The binder covers a patch of helices and adjoining loops on a carboxymuconolactone decarboxylase family protein from Vibrionaceae. This surface is largely polar, rich in asparagines and acidic side chains, with prolines and a few other nonpolar residues among them.

Target sequence: MSERYLKGAEKLNELEPNGANNLIDAFNEVCPDLAKYTIEYPFGDILQRDGLDYRTRELVTIAALTALGNCQPQLNGHINGALNIGCTQKEITEVILQMSVYAGFPAAINGMTVAKEVFESRNEISV

The starting binder is an antibody Fv: VH: QVQLVQSGAEVKKPGASVKVSCKASGYTFTYYPIHWVRQAPGQGLEWMGYINPYFNHAKYNEKFRGKATMTSDTSASTAYMELSSLRSDDTAVYYCARELYYRGFFGYWGQGTTVTVSS VL: DIVMTQSPSTLSASVGDRVTITCKASQDIKKYLAWYQQKPGKAPKLLISDATKLLSGVPSRFSGSGSGTEFTLTISSLQPDDFATYFCQQYYNYPYTFGQGTKLEIK

Structure prediction before any mutation:
């Protein structure tokens, strides 16, 4: 396995234990390269760069997925991941709320609806 | 509120098969895998695998590959596990479970389905 | 597979006692360990995640410690409701594996 792959898998697994293996398993029969590139490039290359810490990168990702729309499964996964690495519910809601300005209220409402479901699932730990 | 409700107890003869259901409610079904965990009488817990309804993909503990088949019906928010070629040592309680938040531990459990295999 | 070994298998104790249950992993699992309580005829109940994080609604007399290969669950002042079987579970790697269980009985 490449150095990019090994570093990428470790980085993804910080968000979700076994995340790299889960992604490989999901696409192994159809397109293994999609999973490989998702591990190597975003997590192995981009997220290894200096300049933004992992918490900040996840908040940026949540903003982008909220603004794009139609990414609810990925947004759900990244909100969970952000909380797992130490982002707060308050930080996440502020990021999504800000997208009402730049992507409009429908995008912000849809994103906040995903966040609400995540927070409800995690209420055994959160306030 | 997240709930997992399983199908009722089953009594089967050796060689038969059984299909256990797990109906999920209180969350978006495709967002989380459903895991299956067994507990033989008087024994500990064994992770069997999961079905991920978003990818329509099952992952198995190798011990149960060929014995168990895990599927889901997204329109019914229901996961299924079928056990084939039943033997007496397949007698156990079978639980479905969901991870609390993508970290590999289980915050939500079904009530369990007892499968008894006797001649 | 990562083997999880609990000790003791059975523990007899009285209300008010401090009890400690140990879980050993066959390899480094970092902090990826959960503790469950199970009463007869019921599903397991999650108590502790990431070795030390107490779930909301779980009494503060429960605590977890450890990392790497050795972990402990401690109940600081045993209550009647705490007599149950306790399991550890690793989620560092597939297959996920559980300890064999520790039955906590009233003396």
């Amino acid at each position: 396995m490449s150095e990019r792959y090994l570093k990428g898998a470790e980085k993804l697994n910080e968000l979700e234990p076994n995340g790299a293996n889960n992604l490989i398993d999901a696409f192994n029969e159809v397109c293994p390269d999609l999973a490989k590139y998702t591990i190597e490039y975003p997590f192995g290359d981009i997220l290894q760069r200096d300049g933004l810490d992992y918490r900040t990168r996840e908040l940026v990702t949540i903003a982008a997925l909220t603004a794009l729309g139609n990414c609810q499964p990925q947004l759900n996964g990244h909100i969970n991941g952000a909380l797992n690495i130490g982002c707060t519910q308050k930080e996440i809601t502020e990021v999504i709320l800000q997208m009402s300005v730049y992507a409009g209220f429908p995008a912000a409402i849809n994103g906040m609806t995903v966040a609400k479901e995540v927070f409800e699932s995690r209420n055994e730990i959160s306030v | 509120q997240v709930q997992l409700v399983q199908s009722g107890a089953e009594v089967k003869k050796p060689g038969a098969s059984v299909k256990v259901s797990c109906k999920a409610s209180g969350y978006t079904f495709t967002y989380y895998p459903i895991h299956w965990v067994r507990q033989a009488p008087g024994q500990g817990l064994e992770w069997m695998g999961y079905i991920n309804p978003y990818f329509n993909h099952a992952k198995y503990n190798e011990k149960f590959r060929g014995k168990a088949t895990m599927t889901s019906d997204t329109s019914a928010s229901t996961a299924y596990m079928e056990l084939s070629s039943l033997r007496s040592d397949d007698t156990a309680v079978y639980y479905c479970a969901r991870e609390l938040y993508y970290r590999g531990f289980f915050g939500y459990w079904g009530q369990g389905t007892t499968v008894t295999v006797s001649s | 597979d990562i083997v999880m070994t609990q000790s003791p298998s059975t523990l007899s104790a009285s209300v008010g006692d401090r009890v400690t249950i140990t879980c050993k992993a066959s390899q480094d699992i970092k902090k990826y360990l959960a503790w469950y309580q199970q009463k007869p005829g019921k599903a397991p109940k999650l108590l502790i995640s990431d070795a030390t994080k107490l779930l909301s609604g779980v009494p503060s007399r429960f605590s977890g410690s450890g990392s790497g290969t050795e972990f402990t669950l401690t109940i600081s002042s045993l209550q009647p409701d705490d007599f149950a079987t306790y399991f550890c579970q690793q989620y560092y790697n597939y297959p996920y594996t559980f300890g064999q269980g520790t039955k906590l009985e009233i003396k």

All structures and binding outcomes here are predictions, with no measurements behind them. Binder residues carry HC (heavy chain) or LC (light chain), and unprefixed residues belong to the target. Numbering is sequential along each chain. Each mutant is made from and compared with the reference, the best design so far.

## Mutant 1

What is the predicted binding consequence of HC H57R?

Result: A large decline. In CDR-H2, HC His57 rests against Asp25 and Ala26. Arginine keeps the hydrogen bond to the Asp25 backbone but shifts its packing to Glu29, forming a salt bridge. That charge pair apparently cannot replace a ring beside Asp25.

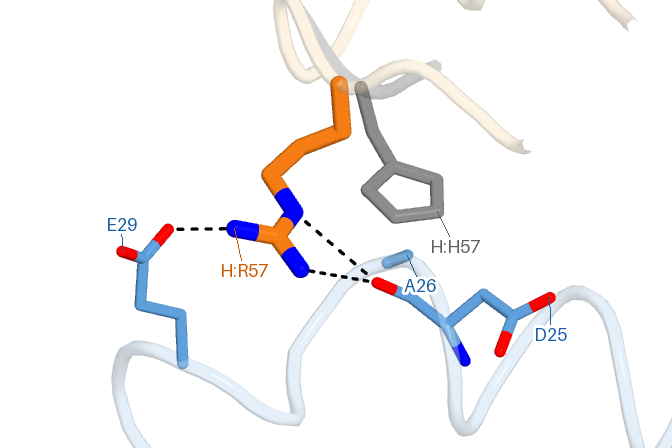
HC H57R near target Asp25, Ala26 and Glu29, with the old side chain gray, the new one orange and target residues blue. Throughout, dashed lines are the polar contacts of just the one model drawn; some don't hold up in repeat predictions, and the text doesn't count them.

## Mutant 2

Would HC Y102N be a gain or a loss for predicted binding?

Result: Neither, so the reference stays. In CDR-H3, HC Tyr102 touches Glu16, Gly77 and Asn80 and hydrogen-bonds to Asn76. Asparagine retains only Glu16, but new hydrogen bonds may compensate: HC Tyr32 to Asn76, and the HC Tyr101 backbone to Asn84.

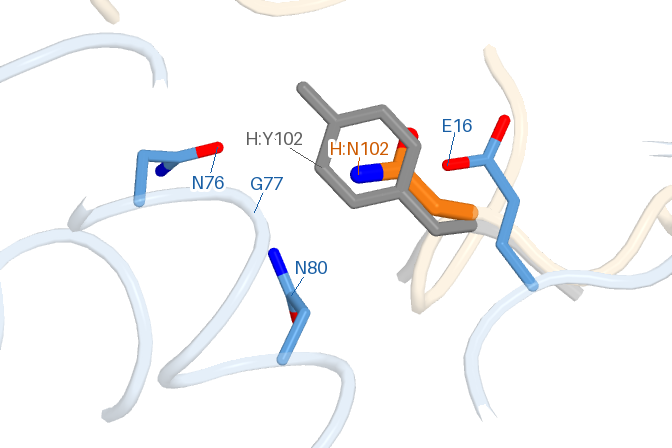
HC Y102N near target Glu16, Asn76, Gly77 and Asn80.

## Mutant 3

Could HC Y31M and F55Y with LC Y91W and Y92Q cost the binder some grip?

Result: Yes, the predicted grip loosens sharply. In the reference, HC Tyr31 lies against Gln72, Pro73, Asn76 and Glu117, HC Phe55 meets Ala26 and Phe27, and both LC tyrosines only graze the target. The mutant cannot be placed reliably, so contacts cannot explain the loss.

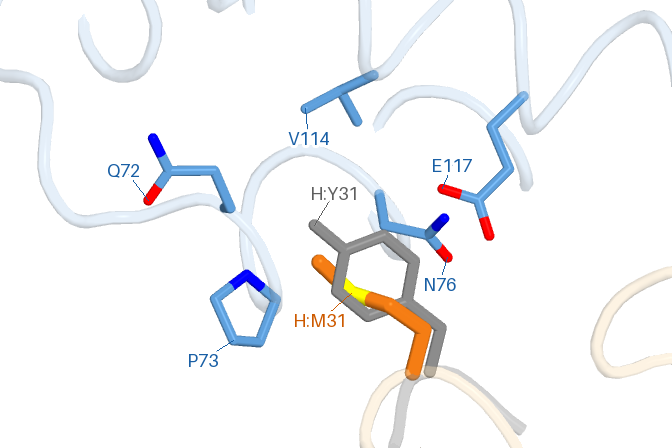
HC Y31M near target Gln72, Pro73, Asn76 and Glu117.

## Mutant 4

What happens to predicted binding with HC Y101F and R103Q plus LC Y94T?

Result: A large decline. Both HC positions keep their packing partners. In CDR-L3, however, LC Tyr94 covers Asn18 and Asn22 and hydrogen-bonds to the latter, whereas threonine hardly reaches Asn18. This is the likeliest cause, though it is not isolated.

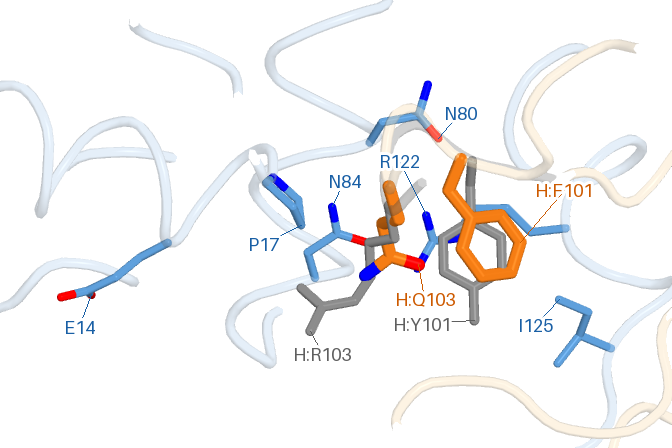
HC Y101F and R103Q near target Pro17, Asn84, Arg122 and Ile125.

## Mutant 5

Would HC Y101G with LC L54F and Y92I be a gain or a loss?

Result: A predicted gain, and this becomes the reference. HC Gly101 trades tyrosine's packing against Arg122 for a backbone hydrogen bond to Asn84. In CDR-L2, where leucine had no stable contact, LC Phe54 touches Val127 and bonds backbone to backbone with Ile125. HC Arg103 gains a salt bridge to Glu124, although it also nears the like-charged Arg122. LC position 92 stays peripheral. Removing a bulky ring may let the target's C-terminal tail settle against the LC.

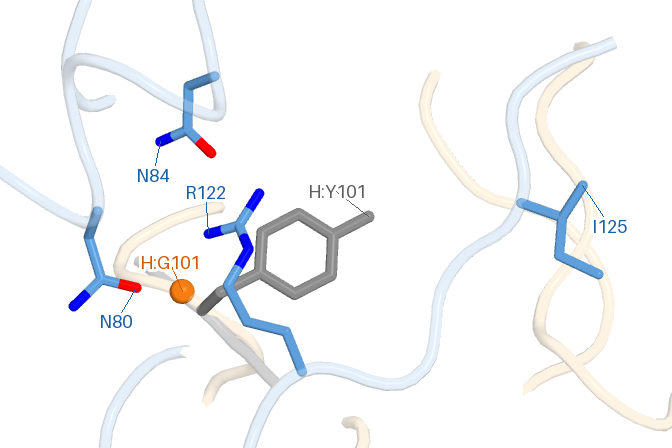
HC Y101G near target Asn80, Asn84, Arg122 and Ile125.

## Mutant 6

Could HC L100T and G101I with LC F54S and Y94F weaken the binder's hold?

Result: Yes, the modelled hold weakens greatly. HC Ile101 meets Arg122 and Ile125 but loses the Asn84 bond, and HC Thr100 exchanges Arg122 and Glu124 for Ile125. LC Ser54 gives up Val127, while LC Phe94, lacking a hydroxyl, loses the Asn22 hydrogen bond. Any of these could contribute.

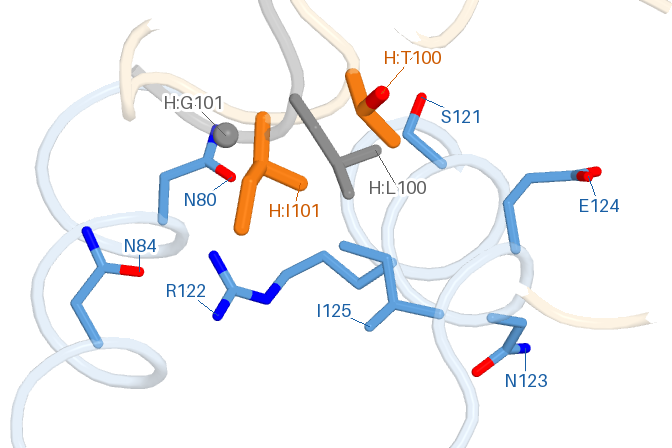
HC G101I and L100T near target Asn84, Arg122, Glu124 and Ile125.

## Mutant 7

What is the expected binding consequence of HC G101N and R103T with LC S49N?

Result: A decline. HC Asn101 replaces the Asn84 bond with bonds to Asn80, Ser121 and the Val118 backbone. HC Thr103 loses the Glu124 salt bridge, and LC Asn49, in the framework, makes no lasting contact. Burying polar groups costs them their water, which may be why the extra bonds fail to compensate.

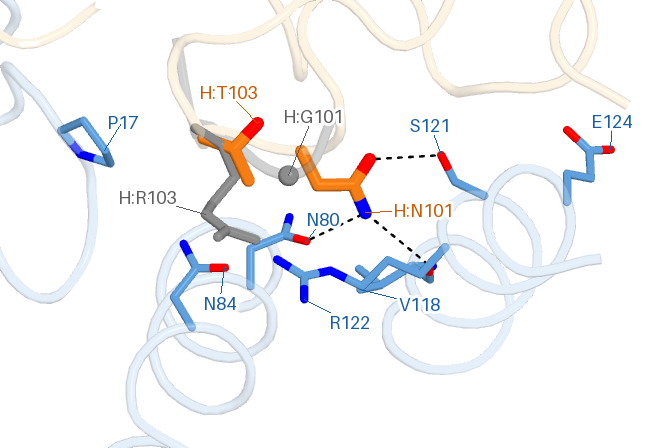
HC G101N and R103T near target Asn80, Asn84, Ser121 and Glu124.

## Mutant 8

Would LC T52K help or hurt predicted binding?

Result: Neither, and it is not kept. LC Thr52 only brushes Val127, and lysine finds no steady partner, so little seems to depend on this CDR-L2 side chain.

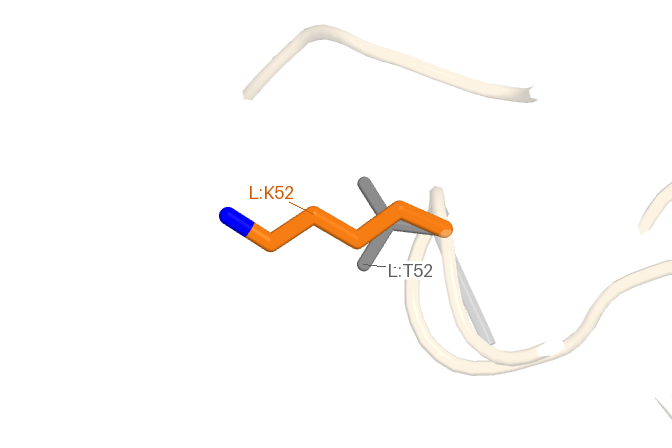
LC T52K, with no target residue close enough to draw.

## Mutant 9

Could HC Y102N cost the present reference some grip?

Result: No, the predicted grip tightens, and this becomes the reference. Asparagine again keeps Glu16 while giving up Asn76, Gly77 and Asn80, so the contacts do not explain the gain. The same substitution is neutral in mutant 2, which suggests that context matters, perhaps the neighbouring HC Gly101.

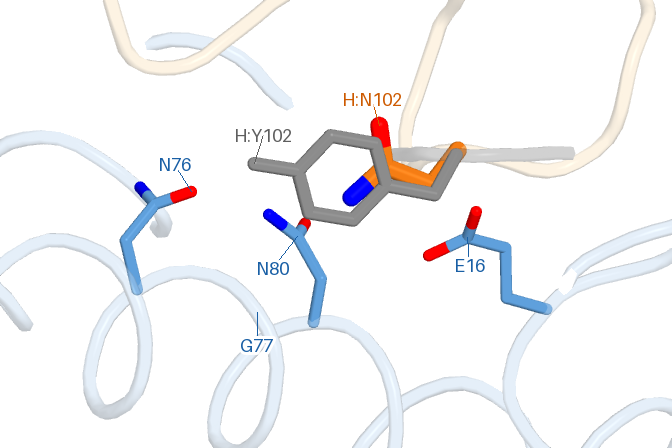
HC Y102N near target Glu16, Asn76, Gly77 and Asn80.

## Mutant 10

What does HC G101Y do to computed binding?

Result: A large decline. The restored tyrosine leans on Arg122, and the Asn84 bond disappears. So do two backbone bonds to the tail, LC Phe54 to Ile125 and LC Ser56 to Asn123. This single reversal supports the idea that glycine leaves room for the tail to pair with CDR-L2.

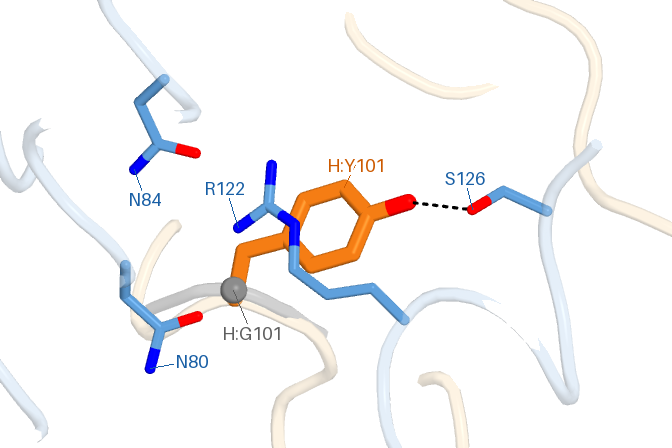
HC G101Y near target Asn80, Asn84, Arg122 and Ser126.

## Mutant 11

Would HC Y31F, H57Y and F105Y with LC S56L be a gain or a loss?

Result: A predicted gain, and all four enter the reference. HC Tyr105, with its added hydroxyl, hydrogen-bonds to Glu124, and HC Arg98 regains a bond to Ser121. HC Phe31 keeps Gln72, Pro73 and Asn76 but drops Glu117. HC Tyr57 keeps Asp25 but drops Ala26, and LC Leu56 keeps Ile125 but drops Asn123. The new bonds plausibly help, though no substitution can be credited alone.

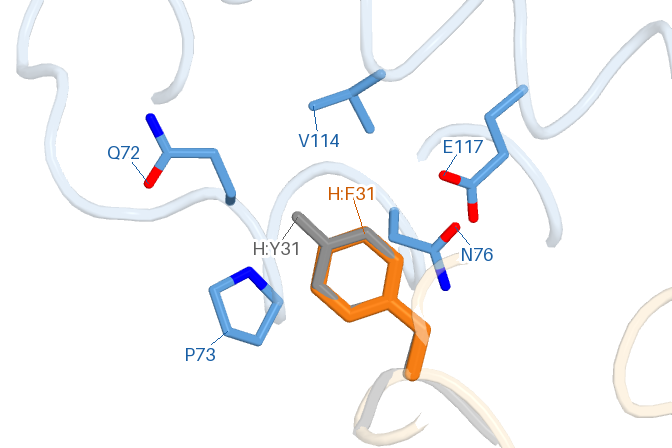
HC Y31F near target Gln72, Pro73, Asn76 and Glu117.

## Mutant 12

Could HC F55V loosen the binder's grip?

Result: No, the predicted grip is about the same, and the reference stands. Valine touches Ala26 and Phe27 as phenylalanine does, although the bond from HC Arg98 to Ser121 lapses. A smaller hydrophobic group seems sufficient for this nonpolar spot.

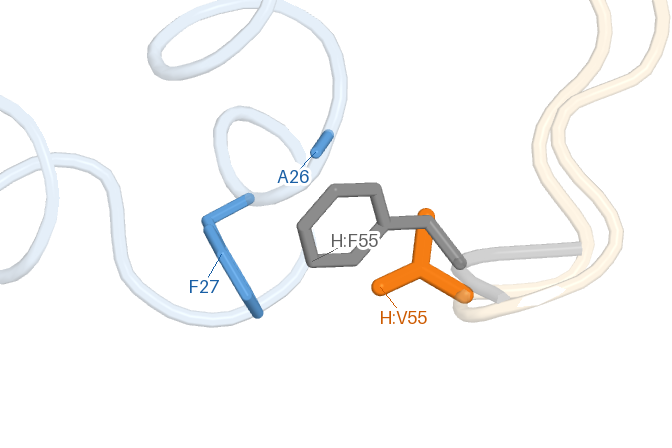
HC F55V near target Ala26 and Phe27.

## Mutant 13

What is the predicted effect on binding of HC F31L with LC I92N and N93R?

Result: A large decline. In CDR-H1, HC Leu31 retains Pro73 and Asn76 but loses Gln72. Both LC positions merely skim Asn18 before and after, making the missing ring the main suspect, though all three change together.

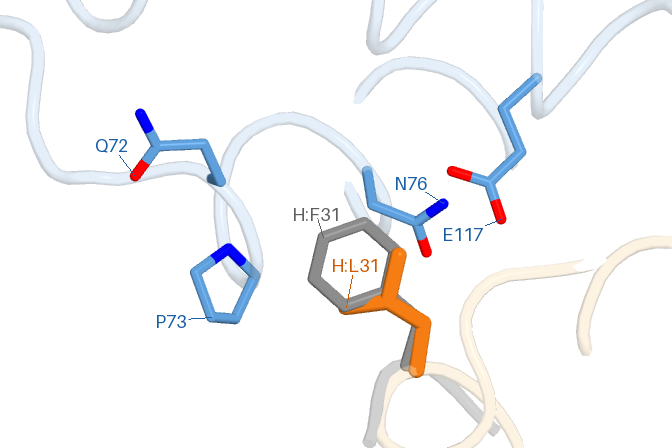
HC F31L near target Gln72, Pro73 and Asn76.

## Mutant 14

Would HC F55Y and N102Q with LC I92Q and Y94S bring a gain or a loss?

Result: A large predicted loss. HC Tyr55 and LC Gln92 change little in their contacts, while HC Gln102 leaves Glu16 for Asn76 and Asn80. LC Ser94 forfeits the packing against Asn18 and Asn22 and the Asn22 hydrogen bond, a probable contributor that echoes mutant 4.

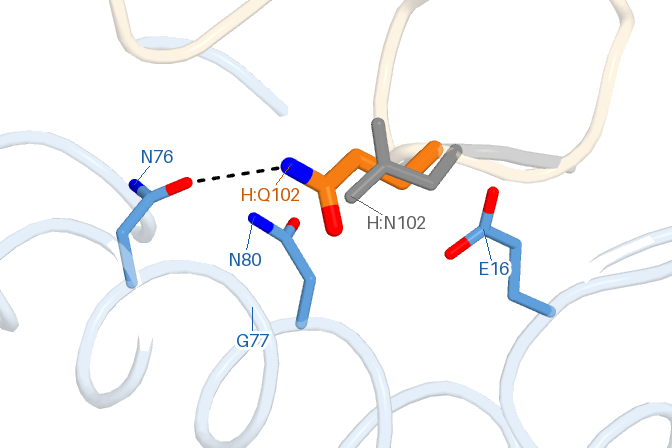
HC N102Q near target Glu16, Asn76 and Asn80.

## Mutant 15

Could HC Y27R, Y32R and N102S with LC Y94S cost some grip?

Result: Yes, the computed grip is far looser. HC Arg27 gains a salt bridge to Glu120 but sits near the positive Lys116. HC Arg32 loses tyrosine's bonds to Asn76 and Asn80, and HC Thr28 loses its bonds to Glu117. HC Ser102 keeps Glu16, while LC Ser94 again releases Asn22. The damage is probably shared.

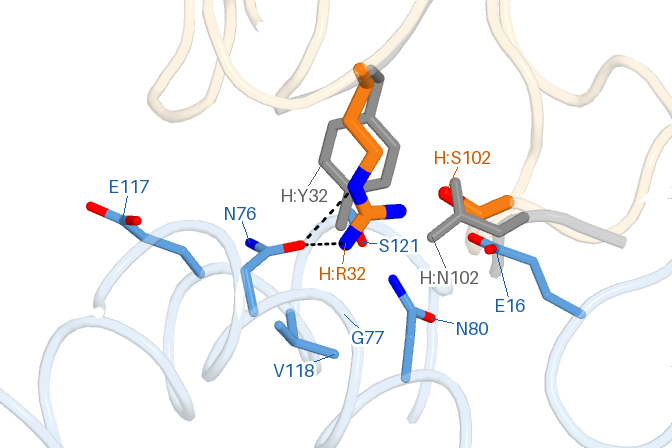
HC Y32R and N102S near target Glu16, Asn76, Asn80 and Ser121.

## Mutant 16

What is the modelled binding consequence of HC F31V?

Result: A large decline. Valine keeps Pro73 and Asn76 but, like leucine, misses Gln72, and neighbouring HC Tyr32 loses its Asn76 bond. This lone substitution suggests that the site needs the breadth of an aromatic ring.

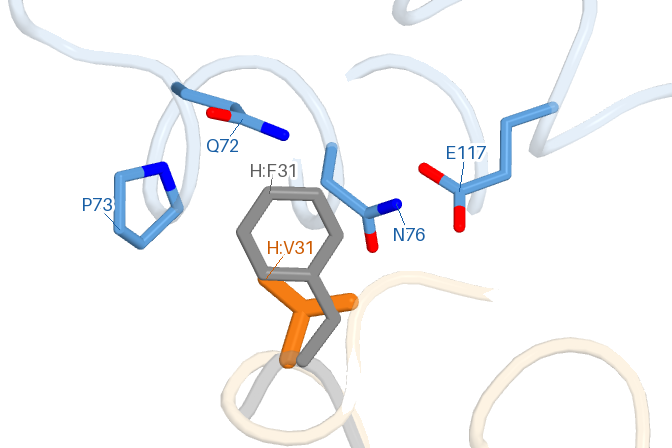
HC F31V near target Gln72, Pro73 and Asn76.

## Mutant 17

Would HC K59Y be a gain or a loss for predicted binding?

Result: A loss. HC Lys59 forms a salt bridge with Asp25, whereas tyrosine only rests against it. HC Tyr57 picks up Ala26, but packing appears not to replace the complementary charge.

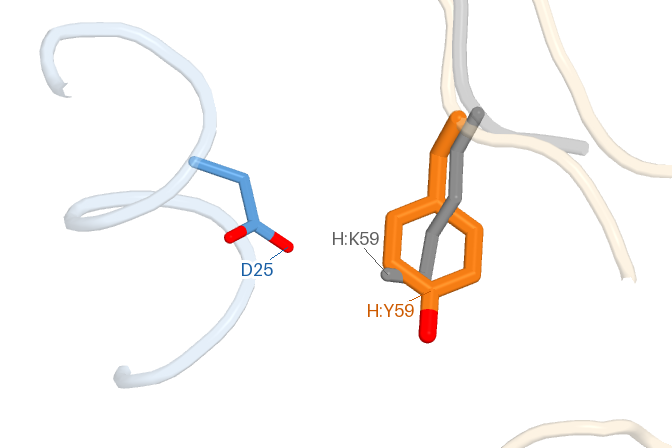
HC K59Y near target Asp25.

## What the target wants

The best design is mutant 11, predicted to bind far better than the start. It carries HC Y31F, H57Y, Y101G, Y102N and F105Y, with LC L54F, S56L and Y92I.

Final sequence: VH: QVQLVQSGAEVKKPGASVKVSCKASGYTFTFYPIHWVRQAPGQGLEWMGYINPYFNYAKYNEKFRGKATMTSDTSASTAYMELSSLRSDDTAVYYCARELGNRGYFGYWGQGTTVTVSS VL: DIVMTQSPSTLSASVGDRVTITCKASQDIKKYLAWYQQKPGKAPKLLISDATKFLLGVPSRFSGSGSGTEFTLTISSLQPDDFATYFCQQYINYPYTFGQGTKLEIK

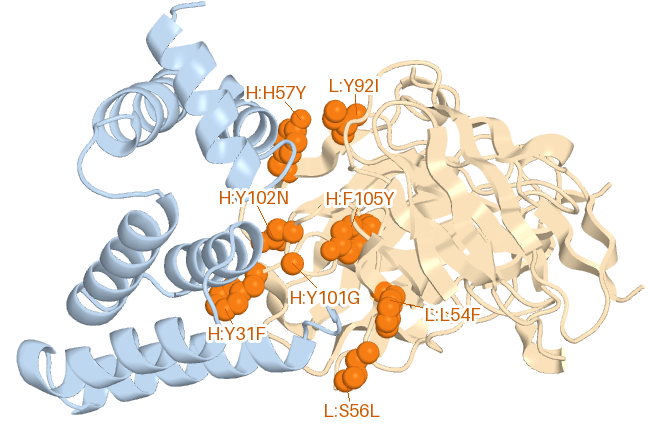
The whole final complex, with the target pale blue, the binder pale orange and side chains that differ from the start as orange spheres.

The predictions favor rings across this polar surface: an aromatic at HC 31 over Gln72 and Pro73, a ring at HC 57 beside Asp25, and tyrosines at HC 32 and LC 94 that hydrogen-bond to target asparagines. Those two tyrosines change only alongside other substitutions, so their case is less direct. HC Thr28, HC Tyr50 and HC Tyr54 also supply hydrogen bonds but are never varied. HC 59 is better as lysine, paired with Asp25, while HC 55 accepts phenylalanine or valine.

In CDR-H3, the predictions favor HC Gly101 followed by HC Asn102 and probably HC Arg103, with HC Tyr105, LC Phe54 and LC Leu56 holding the target's tail. They argue against bulk at HC 101, aliphatic residues at HC 31, arginine at HC 57 and short side chains at LC 94.